The target was a bacterial TNase-like domain-containing protein.

Target sequence: MARKETVKKIVDGDTIETSVRKRPIRIEGIDTPEKGKPGYSEAKQALGKLLKGEKVTVTPVATDQYGRTVAKVKLGNALVNNLMKKHQKK

Starting minibinder sequence: GNEDYDLSDAELVSKYGFSENPSVEEAAAKAKDVKEKYGERNYKKMLRIMDAIYGKELVKEVEKLLQ

Co-folded model of the target and the binder:
């Protein structure tokens, strides 16, 4: 049975906090604009519209050098990075 | 059936799918189906999801087709 976690906070357009983990999850496959660059607020707001308060499936794929979990994140049967393609930076 | 189920975003995404480059007509057909089957509240939720995924311009066109 896939583990589901409730999204508690949108940190930015590619990073969330869930009810299950102490550390933020960096969503694999999303590369959204940095703070202060065009598109940052839109990406963060879009991720919030999709995920805040929702249950997601988190599949860890790595831990970065700062201890963040890098993970595939699904909303229902869809990978969140695929839903966020409009907000990828070039 | 009775309307106004409160569908989750996960349920809507799984039930309808969200292709990368939908036509306005494709998007409108999905939004119309939500409105007819699950009511106005879920229709507005579907439009919010489409806004997040595709942007407000597509949503405006969908709303025009369905008004």
């Amino acid at each position: 049975m896939a583990r589901k976690e409730t999204v508690k906070k949108i940190v930015d357009g590619d990073t969330i906090e869930t009810s299950v983990r102490k550390r933020p999850i960096r969503i694999e496959g999303i590369d959204t604009p940095e703070k202060g660059k065009p598109g940052y607020s839109e990406a963060k707001q879009a991720l919030g519209k999709l995920l805040k308060g929702e249950k997601v499936t988190v599949t860890p794929v790595a831990t970065d050098q700062y201890g963040r979990t890098v993970a595939k994140v699904k909303l229902g049967n869809a990978l969140v990075n695929n839903l966020m393609k409009k907000h990828q930076k070039k | 059936g009775n309307e106004d189920y409160d569908l989750s975003d996960a349920e809507l995404v799984s039930k309808y799918g969200f292709s990368e480059n939908p036509s306005v007509e494709e998007a409108a057909a999905k939004a119309k189906d939500v409105k007819e089957k699950y009511g106005e509240r879920n229709y507005k939720k579907m439009l919010r999801i489409m806004d997040a995924i595709y942007g407000k311009e597509l949503v405006k066109e969908v709303e025009k087709l369905l008004q």

All structures and effects on binding described here were computed by prediction, and none was measured.

The first variant, p.Phe18Leu in a loop of the binder, was expected to lower affinity for the target. Phe18 had only grazed the target's Leu83, yet with leucine there the binder could no longer be placed with confidence. So slight a contact hardly explained the loss, though the aromatic ring may have helped hold the loop in shape. The starting design remained the current lead.

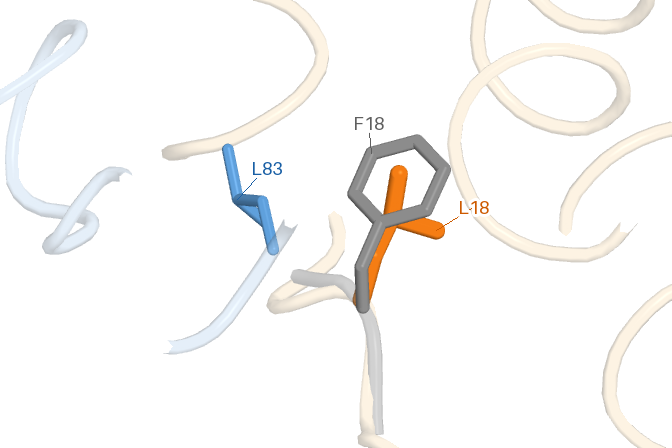
The p.Phe18Leu swap beside the target's Leu83, with the old side chain in gray, the new one in orange and target residues in blue. Only one of the repeated predictions is pictured each time, with dashes for its possible hydrogen bonds; only those that persist from model to model count as bonds in the text.

Predicted binding after p.Ser14Lys, in the binder's first helix, was much weaker. The serine hydroxyl had made a hydrogen bond to the backbone of the target's Asn77, and the lysine variant had no reliable docking arrangement. Serine can only make such a bond at close range, so a long, charged side chain was probably a poor substitute.

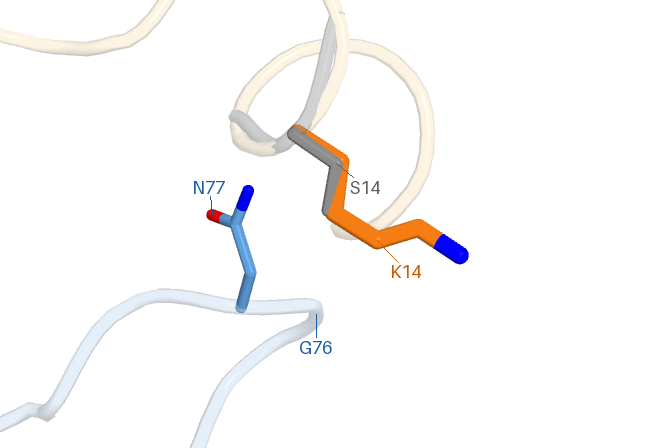
The p.Ser14Lys variant laid onto the earlier design's pose, with the target's Gly76 and Asn77.

The p.Ala10Arg substitution, a turn earlier in the same helix, sharply reduced predicted affinity. The binder's Ala10 had rested against the target's Leu75, a methyl group meeting a hydrophobic side chain. With arginine, no convincing complex emerged, which suggested that the spot had little room for anything bulky.

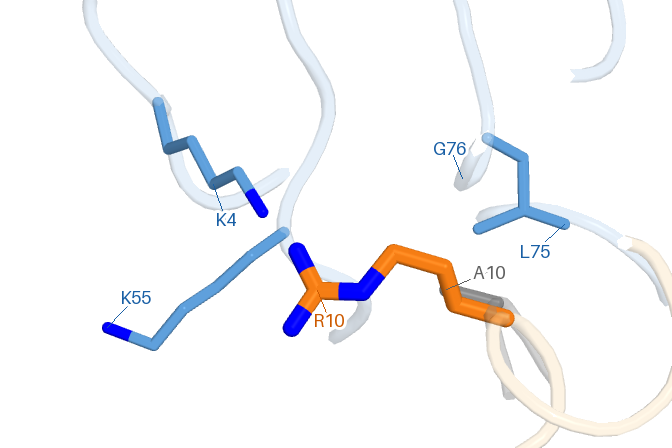
The p.Ala10Arg swap with the target's Lys4, Lys55, Leu75 and Gly76.

In the third helix, p.Ile53Tyr gave a far worse binder in the prediction. Ile53 had nestled against the target's Leu50 and Leu83, helical residues that offered a natural partner for an aliphatic side chain. The tyrosine variant could not be docked with any certainty, perhaps because a large, flat ring did not match that surface.

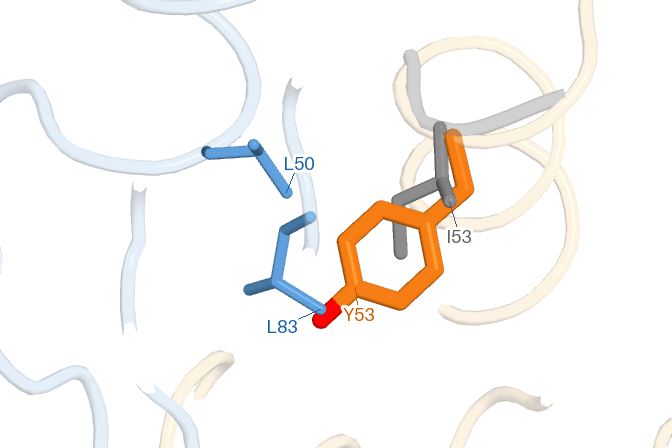
The p.Ile53Tyr variant superimposed on the earlier design's pose, beside the target's Leu50 and Leu83.

The loop swap p.Glu20Tyr in the binder was expected to leave affinity about where it was. Glu20 had lain against the target's Lys85 and formed a salt bridge with it. Tyrosine gave up the charge pairing but still leaned on Lys85, and it both touched and hydrogen-bonded to the target's Asn82. Elsewhere, the binder's Arg48 picked up a hydrogen bond to the backbone of the target's Lys49. Gains and losses apparently balanced, and the swap was not kept.

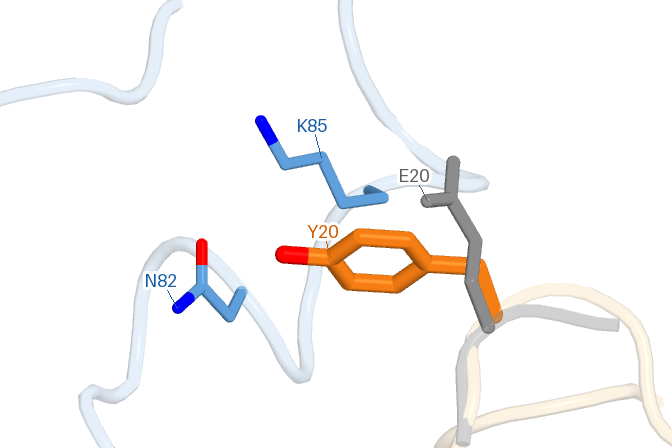
The p.Glu20Tyr swap with the target's Asn82 and Lys85.

Modelled binding after p.Ala10Leu, back in the first helix, was much weaker. Leucine might have seemed a good partner for the target's Leu75, but the alanine's contact gave way to a complex too uncertain to interpret. Since a hydrophobic residue had now fared badly alongside a charged one, size looked like the common problem.

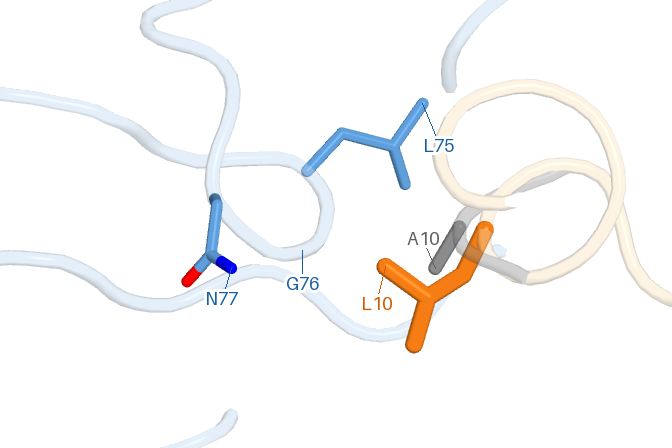
The p.Ala10Leu swap next to the target's Leu75, Gly76 and Asn77.

The p.Arg48Trp substitution in the third helix enhanced predicted affinity for the target. In the current lead, Arg48 had made no consistent contact with the target, whereas tryptophan just brushed the target's Lys49. The binder's Lys56 also came near Lys49, a pairing of like charges that would ordinarily be unfavorable. These contacts did not readily account for the gain, but the variant became the current lead and Trp48 was carried forward.

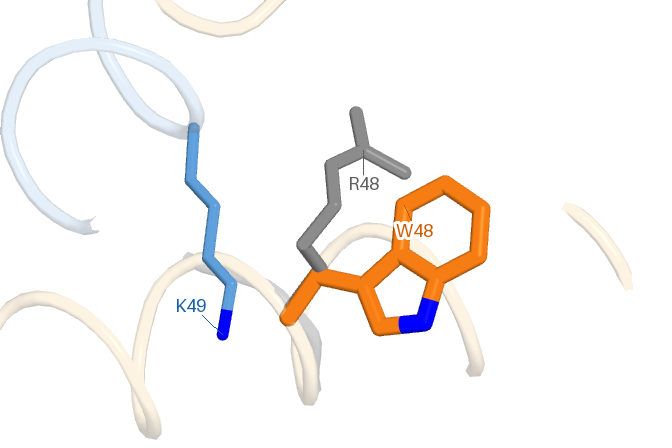
The p.Arg48Trp swap beside the target's Lys49.

On that background, p.Ile53Gln made a much worse binder by prediction. Isoleucine's hydrophobic contact with the target's Leu50 and Leu83 was replaced by no dependable binding mode at all. Glutamine has a different shape and a polar amide that is costly to bury, so it probably could not complement the leucines as isoleucine had.

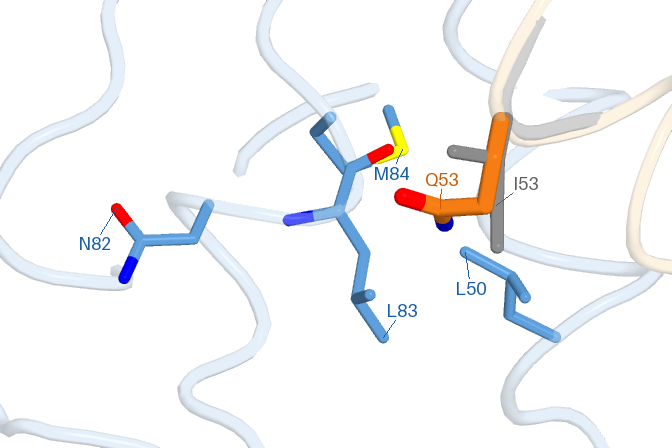
The p.Ile53Gln variant laid onto the earlier design's pose, with the target's Leu50, Asn82, Leu83 and Met84.

The p.Ser14Thr swap in the binder's first helix was expected to lower affinity greatly. Threonine retained a hydroxyl that could in principle have reached the backbone of the target's Asn77, as serine's did, yet the binder's position became uncertain. The extra methyl group may have crowded the target's loop or turned the hydroxyl away. As with lysine, the site seemed to resist anything larger than serine.

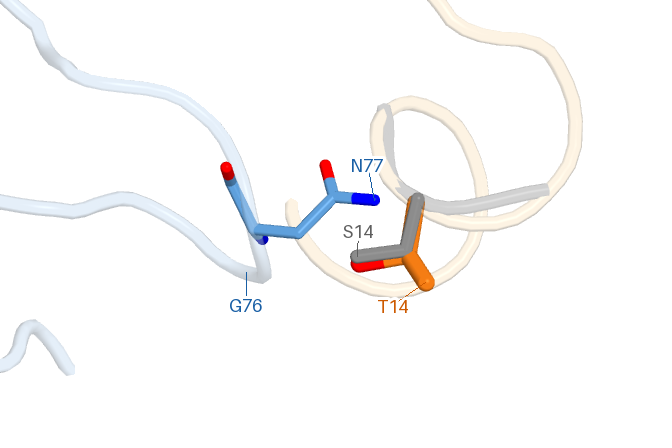
The p.Ser14Thr variant overlaid on the earlier design's pose, near the target's Gly76 and Asn77.

Computed binding after p.Ala52Glu, in the third helix, was far weaker. The binder's Ala52 had been tucked among the target's Ala46, Lys49 and Leu50, with its backbone hydrogen-bonded to the target's His87. Glutamate might have paired with a nearby lysine, but no trustworthy complex was obtained. Most likely a niche that suited a methyl group could not take a longer, charged side chain.

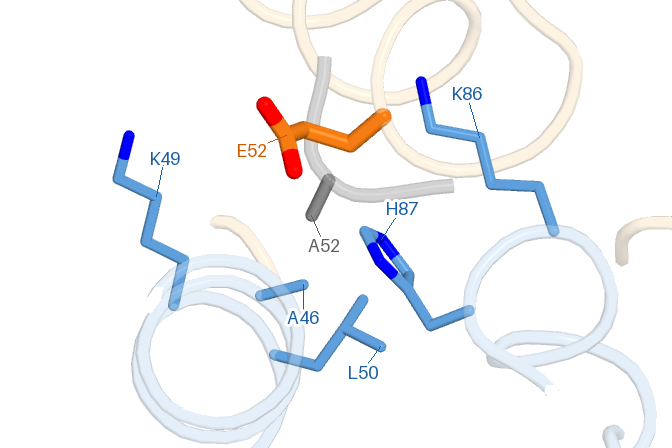
The p.Ala52Glu swap among the target's Ala46, Lys49, Leu50, Lys86 and His87.

The p.Tyr54Lys substitution, further along that helix, strongly reduced modelled affinity. The binder's Tyr54 had made only glancing contact with the target's Lys86, and lysine did the same, so the contacts left the drop unexplained. A new positive charge near Lys86 could have contributed, as could the loss of a ring that supported the binder's own fold.

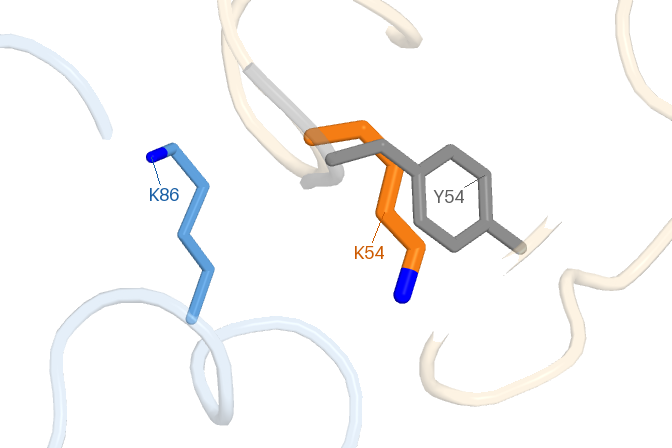
The p.Tyr54Lys swap beside the target's Lys86.

With p.Met50Gly, also in the binder's third helix, there was essentially no change in predicted binding. Neither methionine nor glycine engaged the target in any lasting way, although the binder's Lys56 no longer sat close to the target's Lys49. Glycine usually destabilizes a helix, but any such cost did not show in this outcome. The current lead kept its methionine.

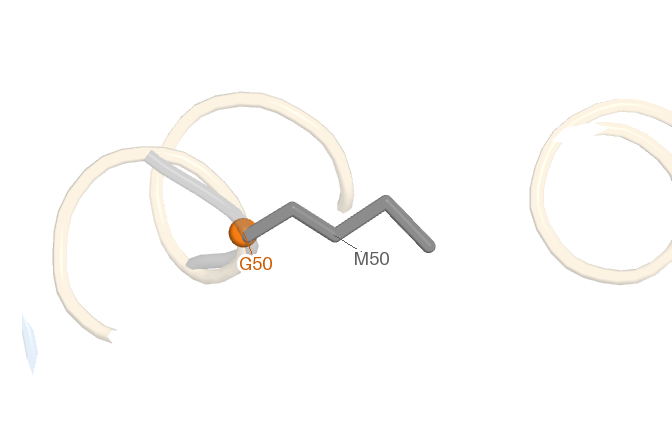
The p.Met50Gly swap, with no target residue close enough to be drawn.

The p.Ser14Arg swap in the binder was expected to cut affinity for the target severely. It removed the hydroxyl that had bonded to the backbone of the target's Asn77, and the variant found no well-defined place on the target. Arginine is a capable hydrogen-bond donor, so this result, taken with lysine and threonine, suggested that the donor also had to be as compact as serine.

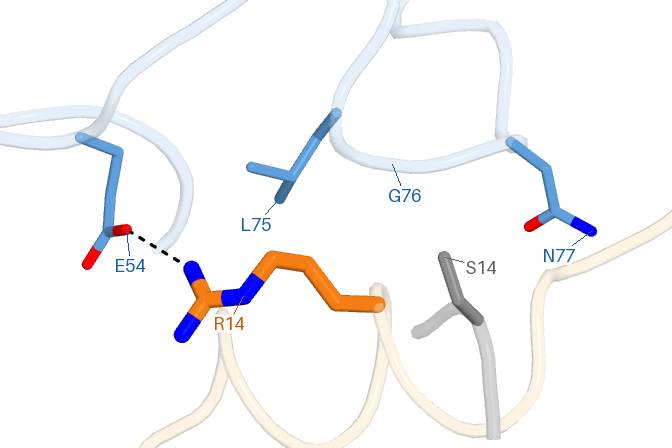
The p.Ser14Arg swap with the target's Glu54, Leu75, Gly76 and Asn77.

Predicted binding after p.Ala10Phe was much weaker. Where alanine had fitted against the target's Leu75, the aromatic ring left the whole docking in doubt. Charged, aliphatic and aromatic replacements had all fared alike, and the simplest reading was that the first helix lay too close to the target here to admit a large side chain.

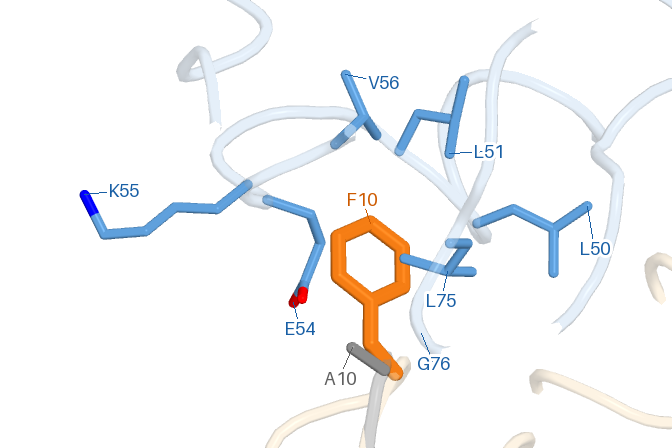
The p.Ala10Phe variant laid onto the earlier design's pose, with target residues including Leu50, Glu54, Val56 and Leu75.

The p.Asp9Tyr substitution in the first helix greatly reduced computed affinity. The binder's Asp9 had sat against the target's Glu54 and Leu75 and hydrogen-bonded through its own backbone to Glu54, at the price of bringing two negative charges together. Tyrosine lay against the target's Lys49 instead, and the binder shifted. Its Ala10, Val13 and Trp48 gained contacts with the target's Glu54, Leu83 and Ala46, respectively. Meanwhile its Ser14 lost the hydrogen bond to the target's Asn77, its Asp51 lost a salt bridge to the target's Lys49, and its Ala52 came away from the target's Ala46. The new packing apparently could not make up for those losses.

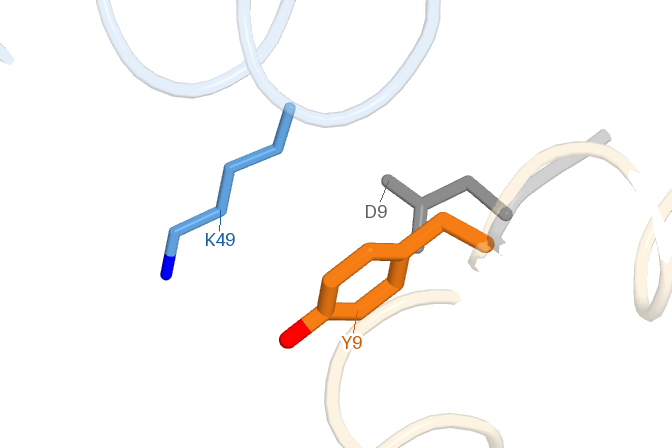
The p.Asp9Tyr swap near the target's Lys49, with the old binder laid onto the new pose.

Back in the third helix, p.Ile53Leu gave a far worse binder in the prediction. Isoleucine had fitted against the target's Leu50 and Leu83, but its isomer yielded no credible complex. The two side chains are alike in size and hydrophobicity and differ in where they branch. Together with the tyrosine and glutamine variants, this pointed to a need for isoleucine's particular shape.

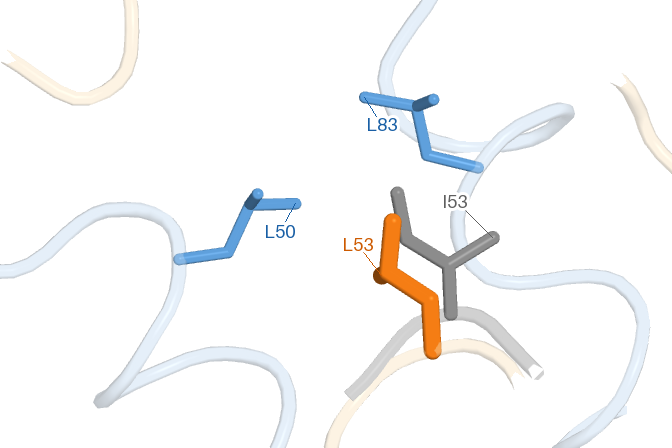
The p.Ile53Leu swap beside the target's Leu50 and Leu83.

The p.Asp9Asn swap in the binder's first helix was expected to raise affinity for the target. Asparagine kept aspartate's backbone hydrogen bond to the target's Glu54 and its fit against Glu54 and Leu75, while shedding the negative charge. Its amide, which can donate hydrogen bonds where a carboxylate cannot, also bonded to the backbone of the target's Lys49 and Leu50. Elsewhere, the binder's Lys56 was no longer near that lysine. Relief of repulsion and new hydrogen bonding, at almost unchanged size, plausibly explained the gain. This variant, carrying Asn9 and Trp48, became the current lead.

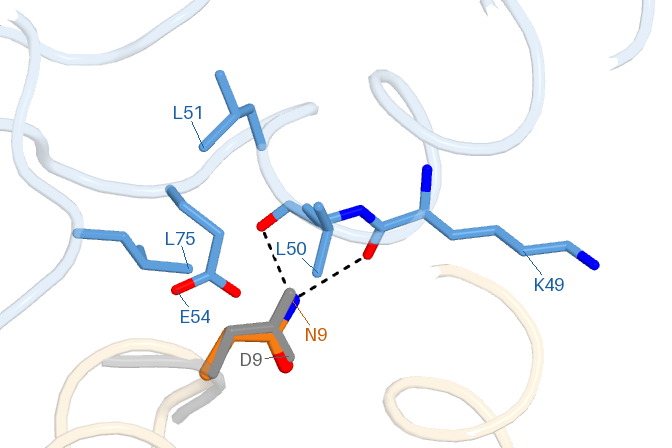
The p.Asp9Asn swap with the target's Lys49, Leu50, Leu51, Glu54 and Leu75.

Predicted binding after p.Trp48Arg, which restored the starting residue in the binder's third helix, was stronger. In the current lead, Trp48 had rested against the target's Lys49, and arginine now did the same, so the contacts offered no clear reason for the gain. Tryptophan had been favored alongside Asp9 and arginine alongside Asn9, which hinted that the preference here depended on the rest of the interface. The swap was kept.

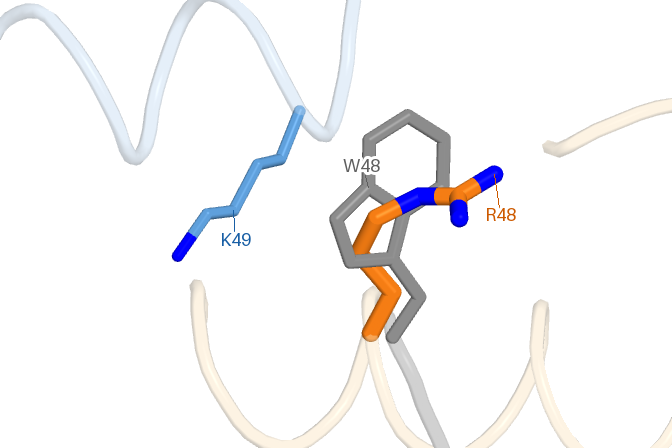
The p.Trp48Arg swap beside the target's Lys49.

That last variant was the best design overall. Its complex was modelled with confidence, and it was predicted to bind far better than the starting design, from which it differed only by p.Asp9Asn.

Final minibinder sequence: GNEDYDLSNAELVSKYGFSENPSVEEAAAKAKDVKEKYGERNYKKMLRIMDAIYGKELVKEVEKLLQ

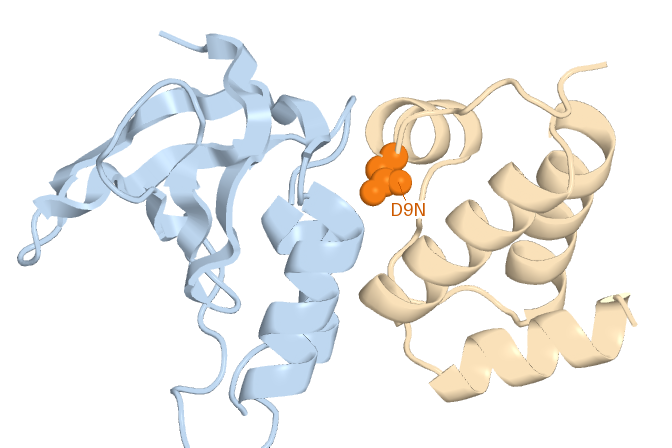
The whole final complex, with the target in pale blue, the binder in pale orange and the side chain changed by p.Asp9Asn as orange spheres.

Taken together, the predictions favored a binder that held two helices close to this target through compact, well-matched side chains. In the first helix, they favored asparagine at position 9, a neutral hydrogen-bond donor that could sit beside the target's Glu54 and reach the backbone of its Lys49 and Leu50. Position 10 did best with alanine against the target's Leu75, and position 14 with serine bonded to the backbone of the target's Asn77. In the third helix, the preference was for alanine at 52, among the target's Ala46, Lys49 and Leu50, and for isoleucine specifically at 53, against the target's Leu50 and Leu83. The binder's Asp51 supplied a salt bridge to the target's Lys49, though it was never swapped.

The predictions also favored keeping the binder's aromatic Phe18 and Tyr54, despite their slight contacts. Binder positions 20 and 50 each tolerated the one swap tried, and position 48 showed no fixed preference. The things to avoid, by these predictions, were a negative charge or a bulky ring at binder position 9, larger side chains at 10, 14 or 52, and even a modest change of shape at 53.